The target is a calycin-like domain-containing protein.

Target sequence: MNKKAIISVISKQKGYEDDIIEVVTPGKFYKKDGKYYVVYEETELSGMEGTTTILKVENDEFTLSRKGTINSKMSFKKNGTDHILYSTPQGSLSFSMDIIKVKVDLNDQGGNIYSNYNLNVADGQSISTELNVNVKIIEDINNSIN

Starting binder sequence: GRRRLRFIFQPADGSDPKTVDIDIDKDKDTAKIRVTTSDGKSAEKEVPRKYALAFLPQIIAPILELIKQL

Backbone model:
């Protein structure tokens, strides 16, 4: 199963209810070895031209990987902690995240991926984020008519 | 409200790590990025708030511009 989709990434900060960030991009949605994959190419609008973004979804967990001019991998597991290195040719950023919740409502016709996480910083406060990724199917890529 | 996110940026050229602060204000459409060197020098600029909240890579270029000022 391999389909063209519109991928919407929506980010909302708790305590800043007016702050809704939406990034909308075309991409691909497919299933391999029982896992769902959401793949799209970054453009100059995101500042990551030359980078492929891949979400790999299994059960109630997912990873978000960027590969290309920007390299990173974020793992979203309920109650998990992850240390993120966000690499570019000019340098890298590091930070840690605590994953509060992950909810996957995804099938062969698309759906939603949700996470709530805290970004933890030195000396500091954490900020709570709700992340929603929507996969809206627009057509099948590999139809077989046999 | 207001929130501060703090990161360590490690330049690829091997220079000392920089502290990066992003201040987010509910009442503004922008967030303020501040880069601070190990000897305490700092510079700052504004970016669209949505880039900071979504951790979009667009914050990298502003960080590099601020490092050039220092």
């Amino acid at each position: 199963m391999n389909k063209k989709a519109i991928i919407s990434v929506i980010s909302k900060q708790k305590g800043y209810e007016d702050d809704i960030i939406e990034v909308v991009t075309p991409g691909k949605f497919y299933k391999k070895d029982g896992k769902y994959y959401v793949v799209y190419e970054e453009t100059e609008l995101s500042g990551m031209e030359g980078t492929t973004t891949i979400l790999k979804v299994e059960n109630d967990e997912f990873t978000l990987s960027r590969k290309g001019t920007i390299n990173s991998k974020m793992s979203f597991k309920k109650n998990g902690t992850d240390h993120i290195l966000y690499s570019t040719p000019q340098g890298s950023l590091s930070f840690s995240m605590d994953i509060i919740k992950v909810k996957v409502d995804l099938n062969d016709q698309g759906g939603n991926i949700y996470s709530n996480y805290n970004l933890n910083v030195a000396d500091g406060q954490s900020i709570s984020t709700e992340l929603n990724v929507n996969v809206k199917i627009i057509e099948d890529i590999n139809n077989s008519i046999n | 409200g207001r929130r501060r996110l703090r990161f360590i940026f490690q330049p690829a050229d091997g220079s000392d790590p920089k502290t990066v602060d992003i201040d987010i204000d509910k009442d503004k459409d922008t967030a303020k990025i501040r880069v601070t060197t190990s000897d305490g020098k700092s510079a700052e600029k504004e970016v669209p708030r949505k880039y900071a909240l979504a951790f979009l890579p667009q914050i990298i270029a502003p960080i590099l511009e601020l490092i050039k000022q220092l």

All structures here are computed, so read every effect on binding as a prediction rather than a measurement.

Round 1 mutates the binder's tyrosine 51 to arginine and glutamine 58 to serine. The predicted binding verdict: improved. Tyr51 has no steady contact, whereas Arg51 reaches from the first helix to hydrogen-bond with the backbone of target Glu44 and lie along Leu45 to Gly47. In the second helix, Ser58 trades a hydrogen bond to target Ser46 for packing against Gly47. Either mutation could be responsible, and both carry forward.

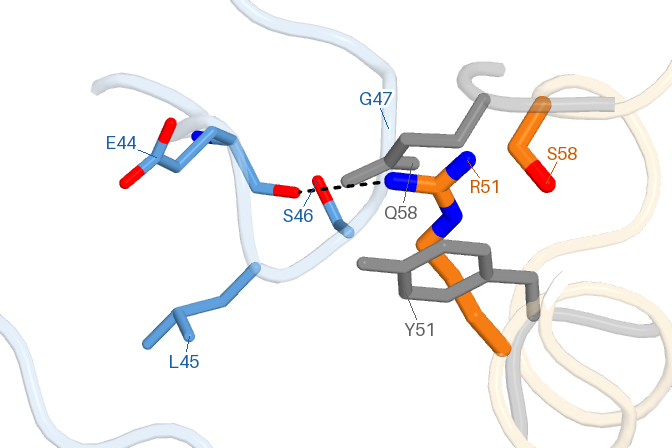
Tyrosine 51 to arginine and glutamine 58 to serine near target Glu44 to Gly47, with old side chains gray, new ones orange and target residues blue. Here and below, any dashes link polar atoms that lie close in one sampled model; a bond that most other predictions lack is treated as absent in the text.

Round 2 changes glutamine 10 to glutamate, leucine 53 to threonine and phenylalanine 55 to aspartate. This variant is predicted to bind better than the best design so far. Thr53 brings a hydroxyl to a polar patch and hydrogen-bonds to target Asp19. Glu10 keeps the backbone bond to target Ser92, while Asp55 gives up most of the ring's packing. Binder Arg3 also gains hydrogen bonds to target Gln13 and Lys14, so polar gains may outweigh the lost packing. All three mutations carry forward.

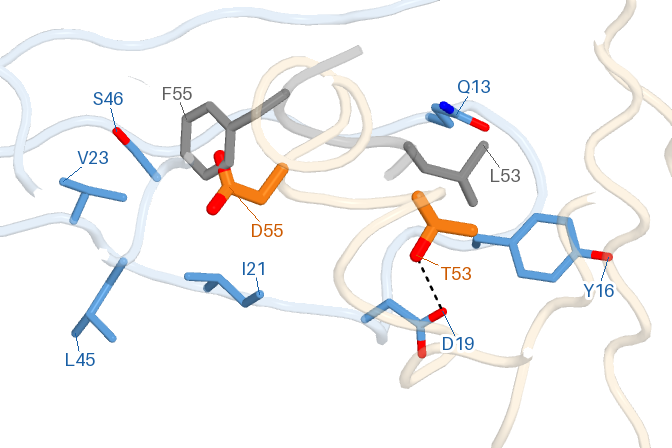
Leucine 53 to threonine and phenylalanine 55 to aspartate near target Tyr16, Asp19, Ile21 and Val23.

Round 3 changes isoleucine 59 to threonine and isoleucine 60 to valine in the second helix. Modeling suggests that the binder loses affinity. Position 59 has no steady contact either way. Ile60 rests against target Thr88 and Leu93, but the shorter valine meets Ile70 instead, perhaps leaving that patch underfilled. Neither is kept.

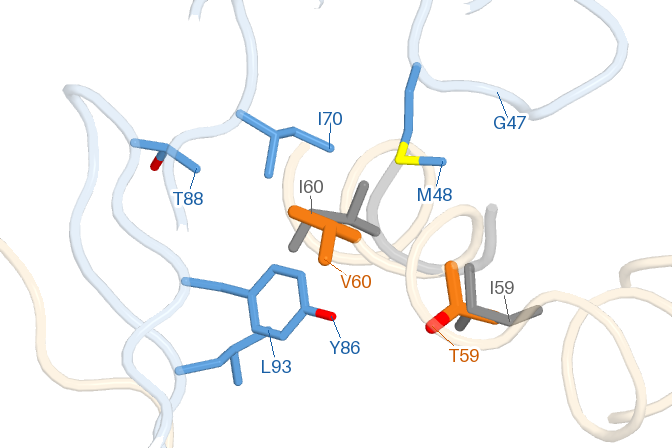
Isoleucine 59 to threonine and isoleucine 60 to valine near target Ile70, Thr88 and Leu93.

Round 4 changes phenylalanine 7 to leucine, alanine 54 to serine and proline 57 to alanine. The computed binding call is essentially no change. On the first strand, Leu7 retains target Phe95 and Val121 and adds Leu93, suggesting that a ring is dispensable here. Ser54 shifts from target Ile20 and Ile21 to Ser11 and Gln13, and Ala57 adds target Tyr86. The best design so far stands.

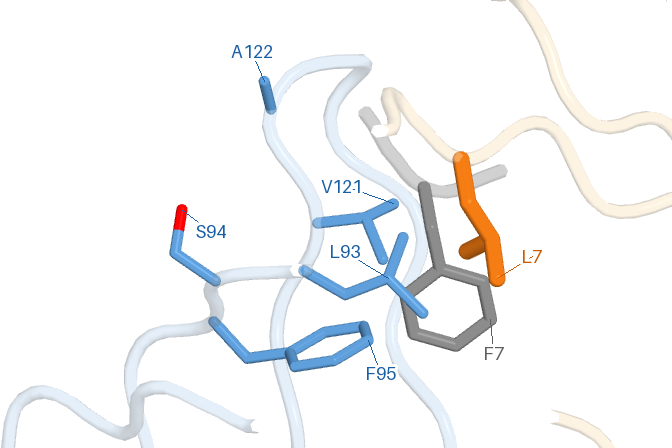
Phenylalanine 7 to leucine near target Leu93, Phe95 and Val121.

Round 5 changes arginine 2 to tryptophan, phenylalanine 9 to tryptophan and glutamate 10 to histidine. The modeled verdict on binding: much worsened. Trp2 finds no steady partner, and positions 9 and 10 keep theirs, but binder Arg3 loses its bonds to target Gln13 and Lys14. Extra bulk may disturb how the first strand sits. All are discarded.

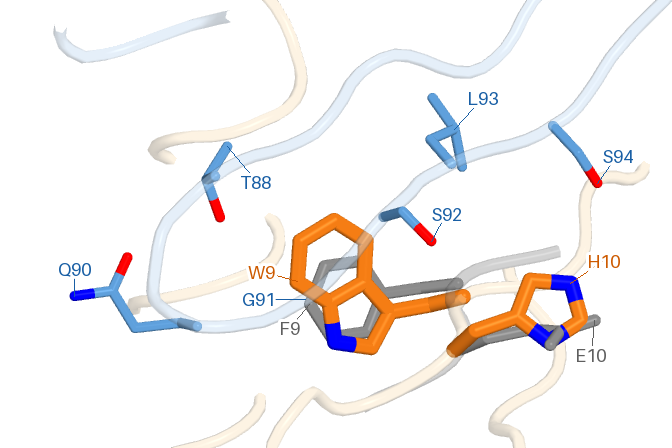
Phenylalanine 9 to tryptophan and glutamate 10 to histidine beside target Gln90 to Leu93.

Round 6 pairs phenylalanine 7 to leucine with alanine 61 to proline. The variant is expected to bind about the same. Leu7 again covers the target's hydrophobic Leu93, Phe95 and Val121, and Pro61 meets target Ile70. Added contacts need not add predicted affinity, and neither mutation is adopted.

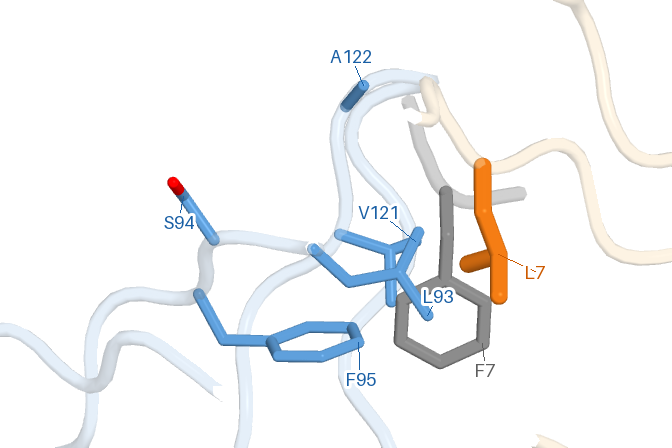
Phenylalanine 7 to leucine beside target Leu93, Phe95 and Val121.

Round 7 changes phenylalanine 7 to methionine, glutamate 10 to lysine and lysine 50 to glutamate. Modeling suggests that the binder roughly retains its affinity. Met7 moves from target Phe95 and Val121 to Leu93. Both charge reversals preserve their contacts, understandably at position 10, which holds target Ser92 through the backbone. None carries forward.

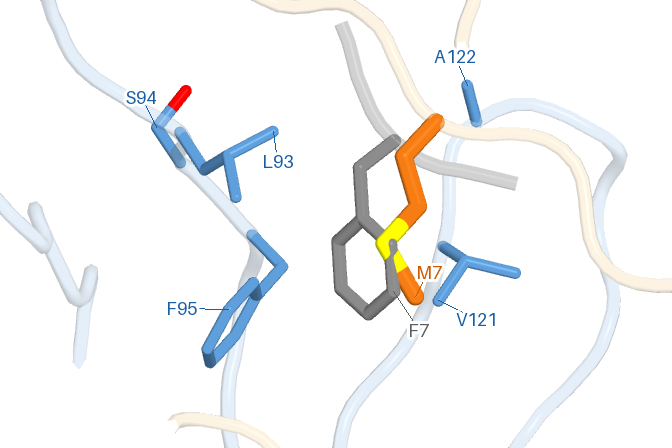
Phenylalanine 7 to methionine near target Leu93, Phe95 and Val121.

Round 8 changes lysine 18 to leucine and lysine 50 to alanine. The predicted call is no real change in binding. Position 18, on the second strand, makes no steady contact. Ala50 still touches target Asp19 and Ile21, so lysine's charge and length appear unnecessary there. The best design so far stays.

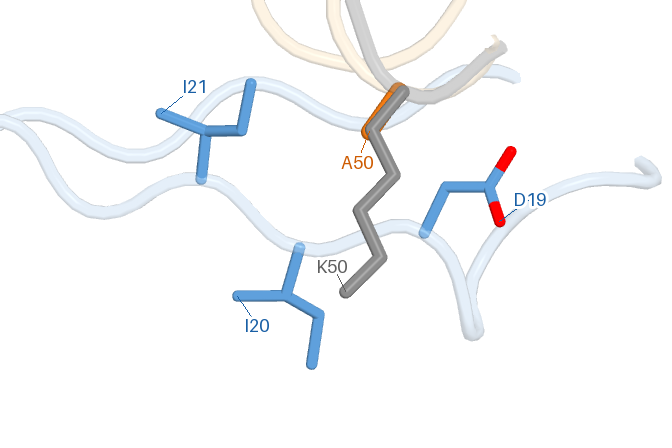
Lysine 50 to alanine beside target Asp19, Ile20 and Ile21.

Round 9 combines lysine 50 to alanine with proline 57 to alanine. The computed binding verdict: worsened. Ala57 keeps target Met48 and adds Tyr86, but binder Ala54 slips off target Ile20 and Ile21. Since round 8 tolerates Ala50, suspicion falls on losing proline's rigidity early in the second helix, although round 4 absorbs that loss in different company. Both are dropped.

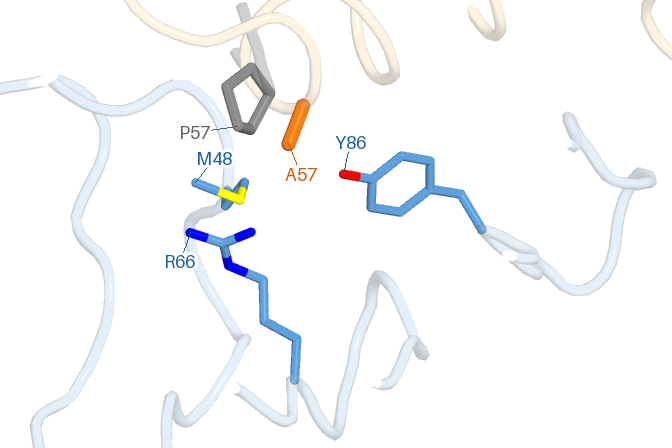
Proline 57 to alanine near target Met48, Arg66 and Tyr86.

Round 10 changes arginine 2 to glutamine and alanine 54 to glycine. This variant is predicted to bind worse. Position 2 only grazes target Tyr16 in either form. Glycine removes the methyl group that rests on target Ile20 and Ile21 and may also loosen the first helix, making it the likelier cause. Neither is kept.

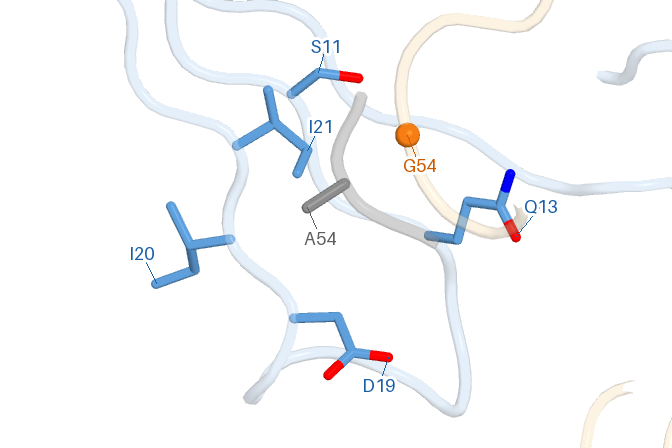
Alanine 54 to glycine near target Ser11, Gln13, Ile20 and Ile21.

Round 11 changes glycine 1 to tryptophan, isoleucine 60 to serine and leucine 64 to threonine. Modeling suggests that the binder loses a great deal of affinity. Trp1 replaces a backbone bond to target Tyr16 with packing. Ser60 and Thr64 largely abandon target Thr88 and Leu93, and a hydrogen bond from Thr64 to target Gln90 seems a poor substitute for that nonpolar cover. All are rejected.

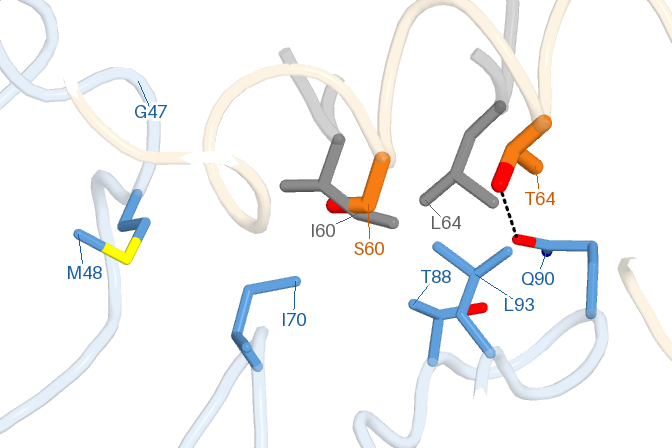
Isoleucine 60 to serine and leucine 64 to threonine near target Thr88, Gln90 and Leu93.

Round 12 changes arginine 4 to lysine and proline 57 to glutamine. The modeled binding call is a loss. Lys4 preserves the backbone bond to target Gln125, while Gln57 touches more of the target and hydrogen-bonds to its Ser72. These contacts do not explain the result, though proline's shape may again matter. Neither is kept.

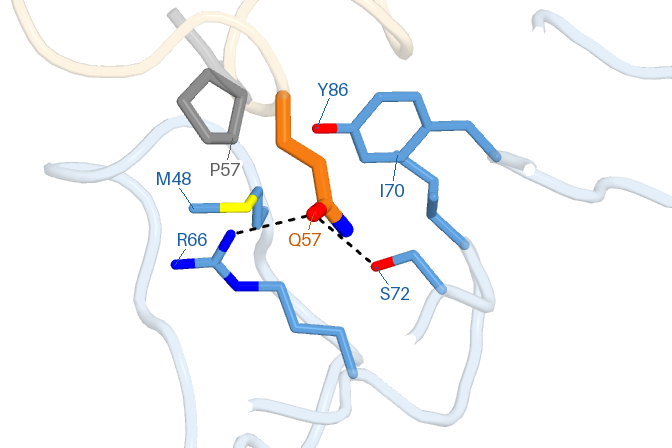
Proline 57 to glutamine among target Met48, Arg66, Ile70, Ser72 and Tyr86.

Round 13 pairs glutamate 10 to lysine with proline 57 to alanine. The predicted verdict on binding: worsened. Lys10 maintains the backbone bond to target Ser92, and Ala57 meets target Met48 and Tyr86. Because round 7 tolerates Lys10, this adds to the indirect case for proline. The pair is set aside.

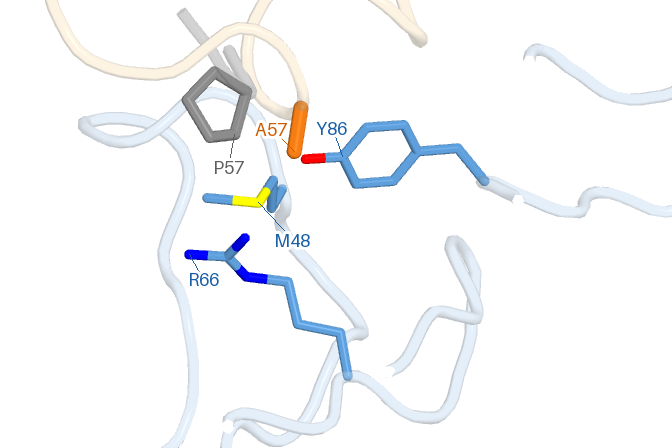
Proline 57 to alanine beside target Met48, Arg66 and Tyr86.

Round 14 changes lysine 26 to arginine and leucine 64 to threonine. The variant is expected to bind far worse. In a binder loop, Arg26 exchanges a hydrogen bond to target Gly15 for a salt bridge with Asp19. The shorter Thr64 scarcely reaches target Thr88, echoing round 11, though either mutation could contribute. Both are dropped.

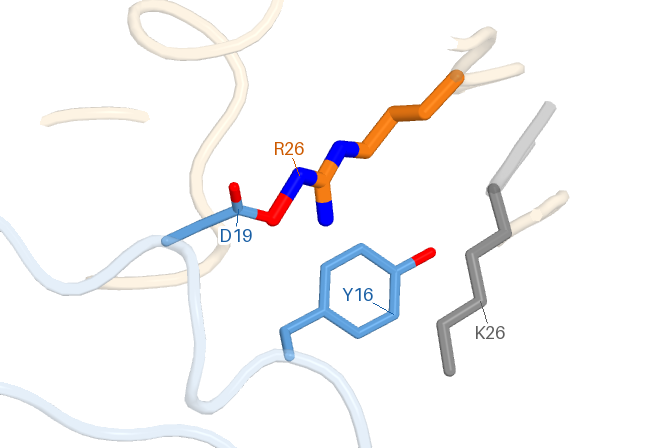
Lysine 26 to arginine near target Tyr16 and Asp19, with the old binder overlaid on the new pose.

Round 15 changes phenylalanine 9 to tyrosine and leucine 64 to tyrosine. Modeling suggests that affinity falls sharply. Tyr9 gains hydrogen bonds to the backbone of target Gln90 and Gly91, while Tyr64 leaves target Thr88 for Gln90. Burying a hydroxyl costs it its bonds to water, so the new bonds may do little to offset the lost packing. Neither carries forward.

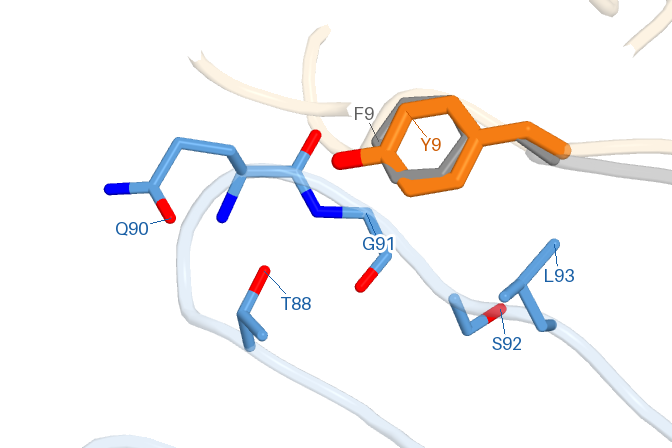
Phenylalanine 9 to tyrosine beside target Gln90 to Leu93.

Round 16 changes phenylalanine 7 to tyrosine, glutamate 10 to aspartate and arginine 49 to isoleucine. The computed binding call is a large loss. Ile49 forfeits arginine's packing against target Tyr16 and its salt bridge with Asp19, which also loses its bond to binder Thr53. That is a plausible cause, but Tyr7, despite unchanged partners, also brings a hydroxyl to a hydrophobic patch. All are discarded.

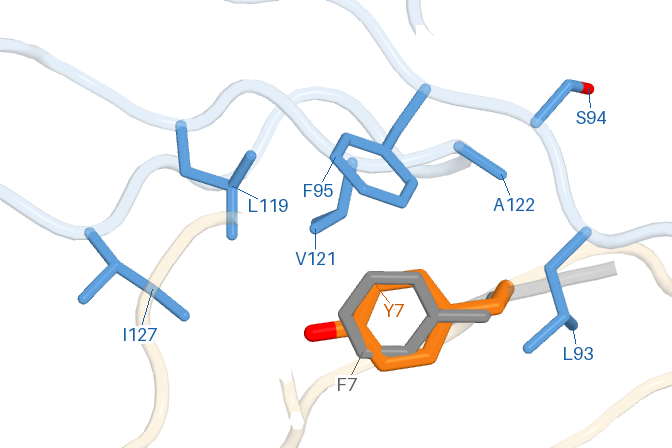
Phenylalanine 7 to tyrosine near target Leu93, Phe95 and Val121.

Round 17 changes glycine 1 to glutamine, arginine 6 to tryptophan and alanine 52 to threonine. The modeled binding verdict: much worsened. Trp6 still lies against target Ala122 and Asp123 but loses the backbone pairing with Ala122. Gln1 loses the bond to target Tyr16, and Thr52 keeps the one to target Gln13. Round 6 sheds the same bonds harmlessly, so the contacts leave this drop unexplained. None is kept.

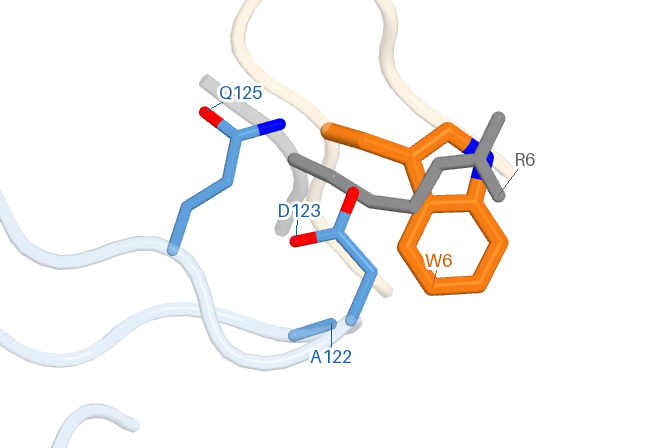
Arginine 6 to tryptophan near target Ala122, Asp123 and Gln125.

Round 18 changes proline 11 to arginine, lysine 50 to arginine and proline 57 to methionine. This variant is predicted to bind far worse. Position 11 remains peripheral, yet neighboring Ala12 loses its backbone bond to target Gln90. Arg50 adds a bond to target Ile20, and Met57 leaves target Met48 for Tyr86. Removing both prolines may relax a useful backbone shape. All are rejected.

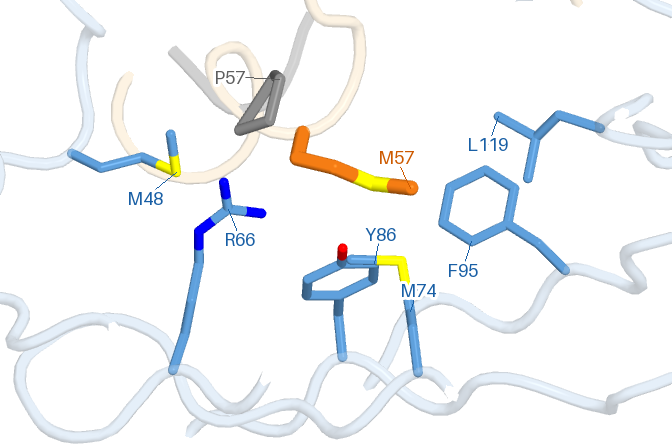
Proline 57 to methionine near target Met48, Arg66 and Tyr86.

Round 19 changes leucine 5 to tyrosine, alanine 12 to glycine and valine 20 to threonine. Modeling suggests that the binder loses affinity. Tyr5 still meets target Ile127, Gly12 keeps the bond to target Gln90 but not the packing, and Thr20 loses a faint contact with target Leu93. Small losses of nonpolar contact may add up, and none of these mutations is kept.

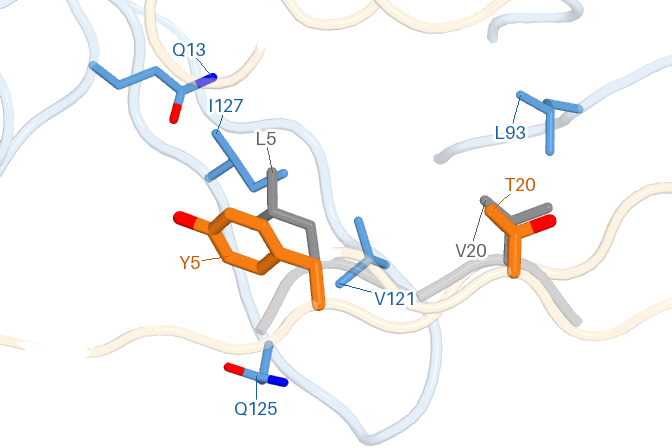
Leucine 5 to tyrosine and valine 20 to threonine near target Leu93, Val121 and Ile127.

The best design overall comes from round 2. It carries glutamine 10 to glutamate, tyrosine 51 to arginine, leucine 53 to threonine, phenylalanine 55 to aspartate and glutamine 58 to serine. It is predicted to bind far better than the start, with a confidently modeled interface.

Final binder sequence: GRRRLRFIFEPADGSDPKTVDIDIDKDKDTAKIRVTTSDGKSAEKEVPRKRATADLPSIIAPILELIKQL

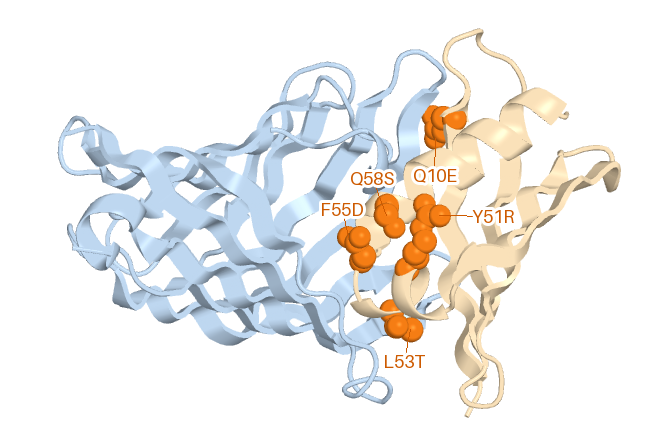
The whole final complex, with the target pale blue, the binder pale orange and side chains that differ from the start as orange spheres.

The predictions favor a binder whose first strand and following loop pair backbone to backbone with target Ala122, Ser92 and Gln90, through positions 6, 10 and 12. Alongside that pairing they favor nonpolar side chains: binder Phe9 against target Gln90 to Leu93, Ile60 and Leu64 over target Thr88, and phenylalanine, leucine or methionine at position 7. Around target Gln13 to Asp19, they favor hydrogen-bond donors and positive charge, supplied by binder Arg3, Lys26, Arg49 and Thr53. Binder Ala54 and Pro57 appear to suit target Ile21 and Met48 respectively, while position 50 is permissive.

Because the mutations come in groups, these preferences are inferences. The predictions argue against smaller or more polar residues at binder positions 60 and 64, larger rings at 9, and removing Arg49, the prolines or the methyl of Ala54. They also caution against giving up existing packing around target Thr88 for a new hydrogen bond.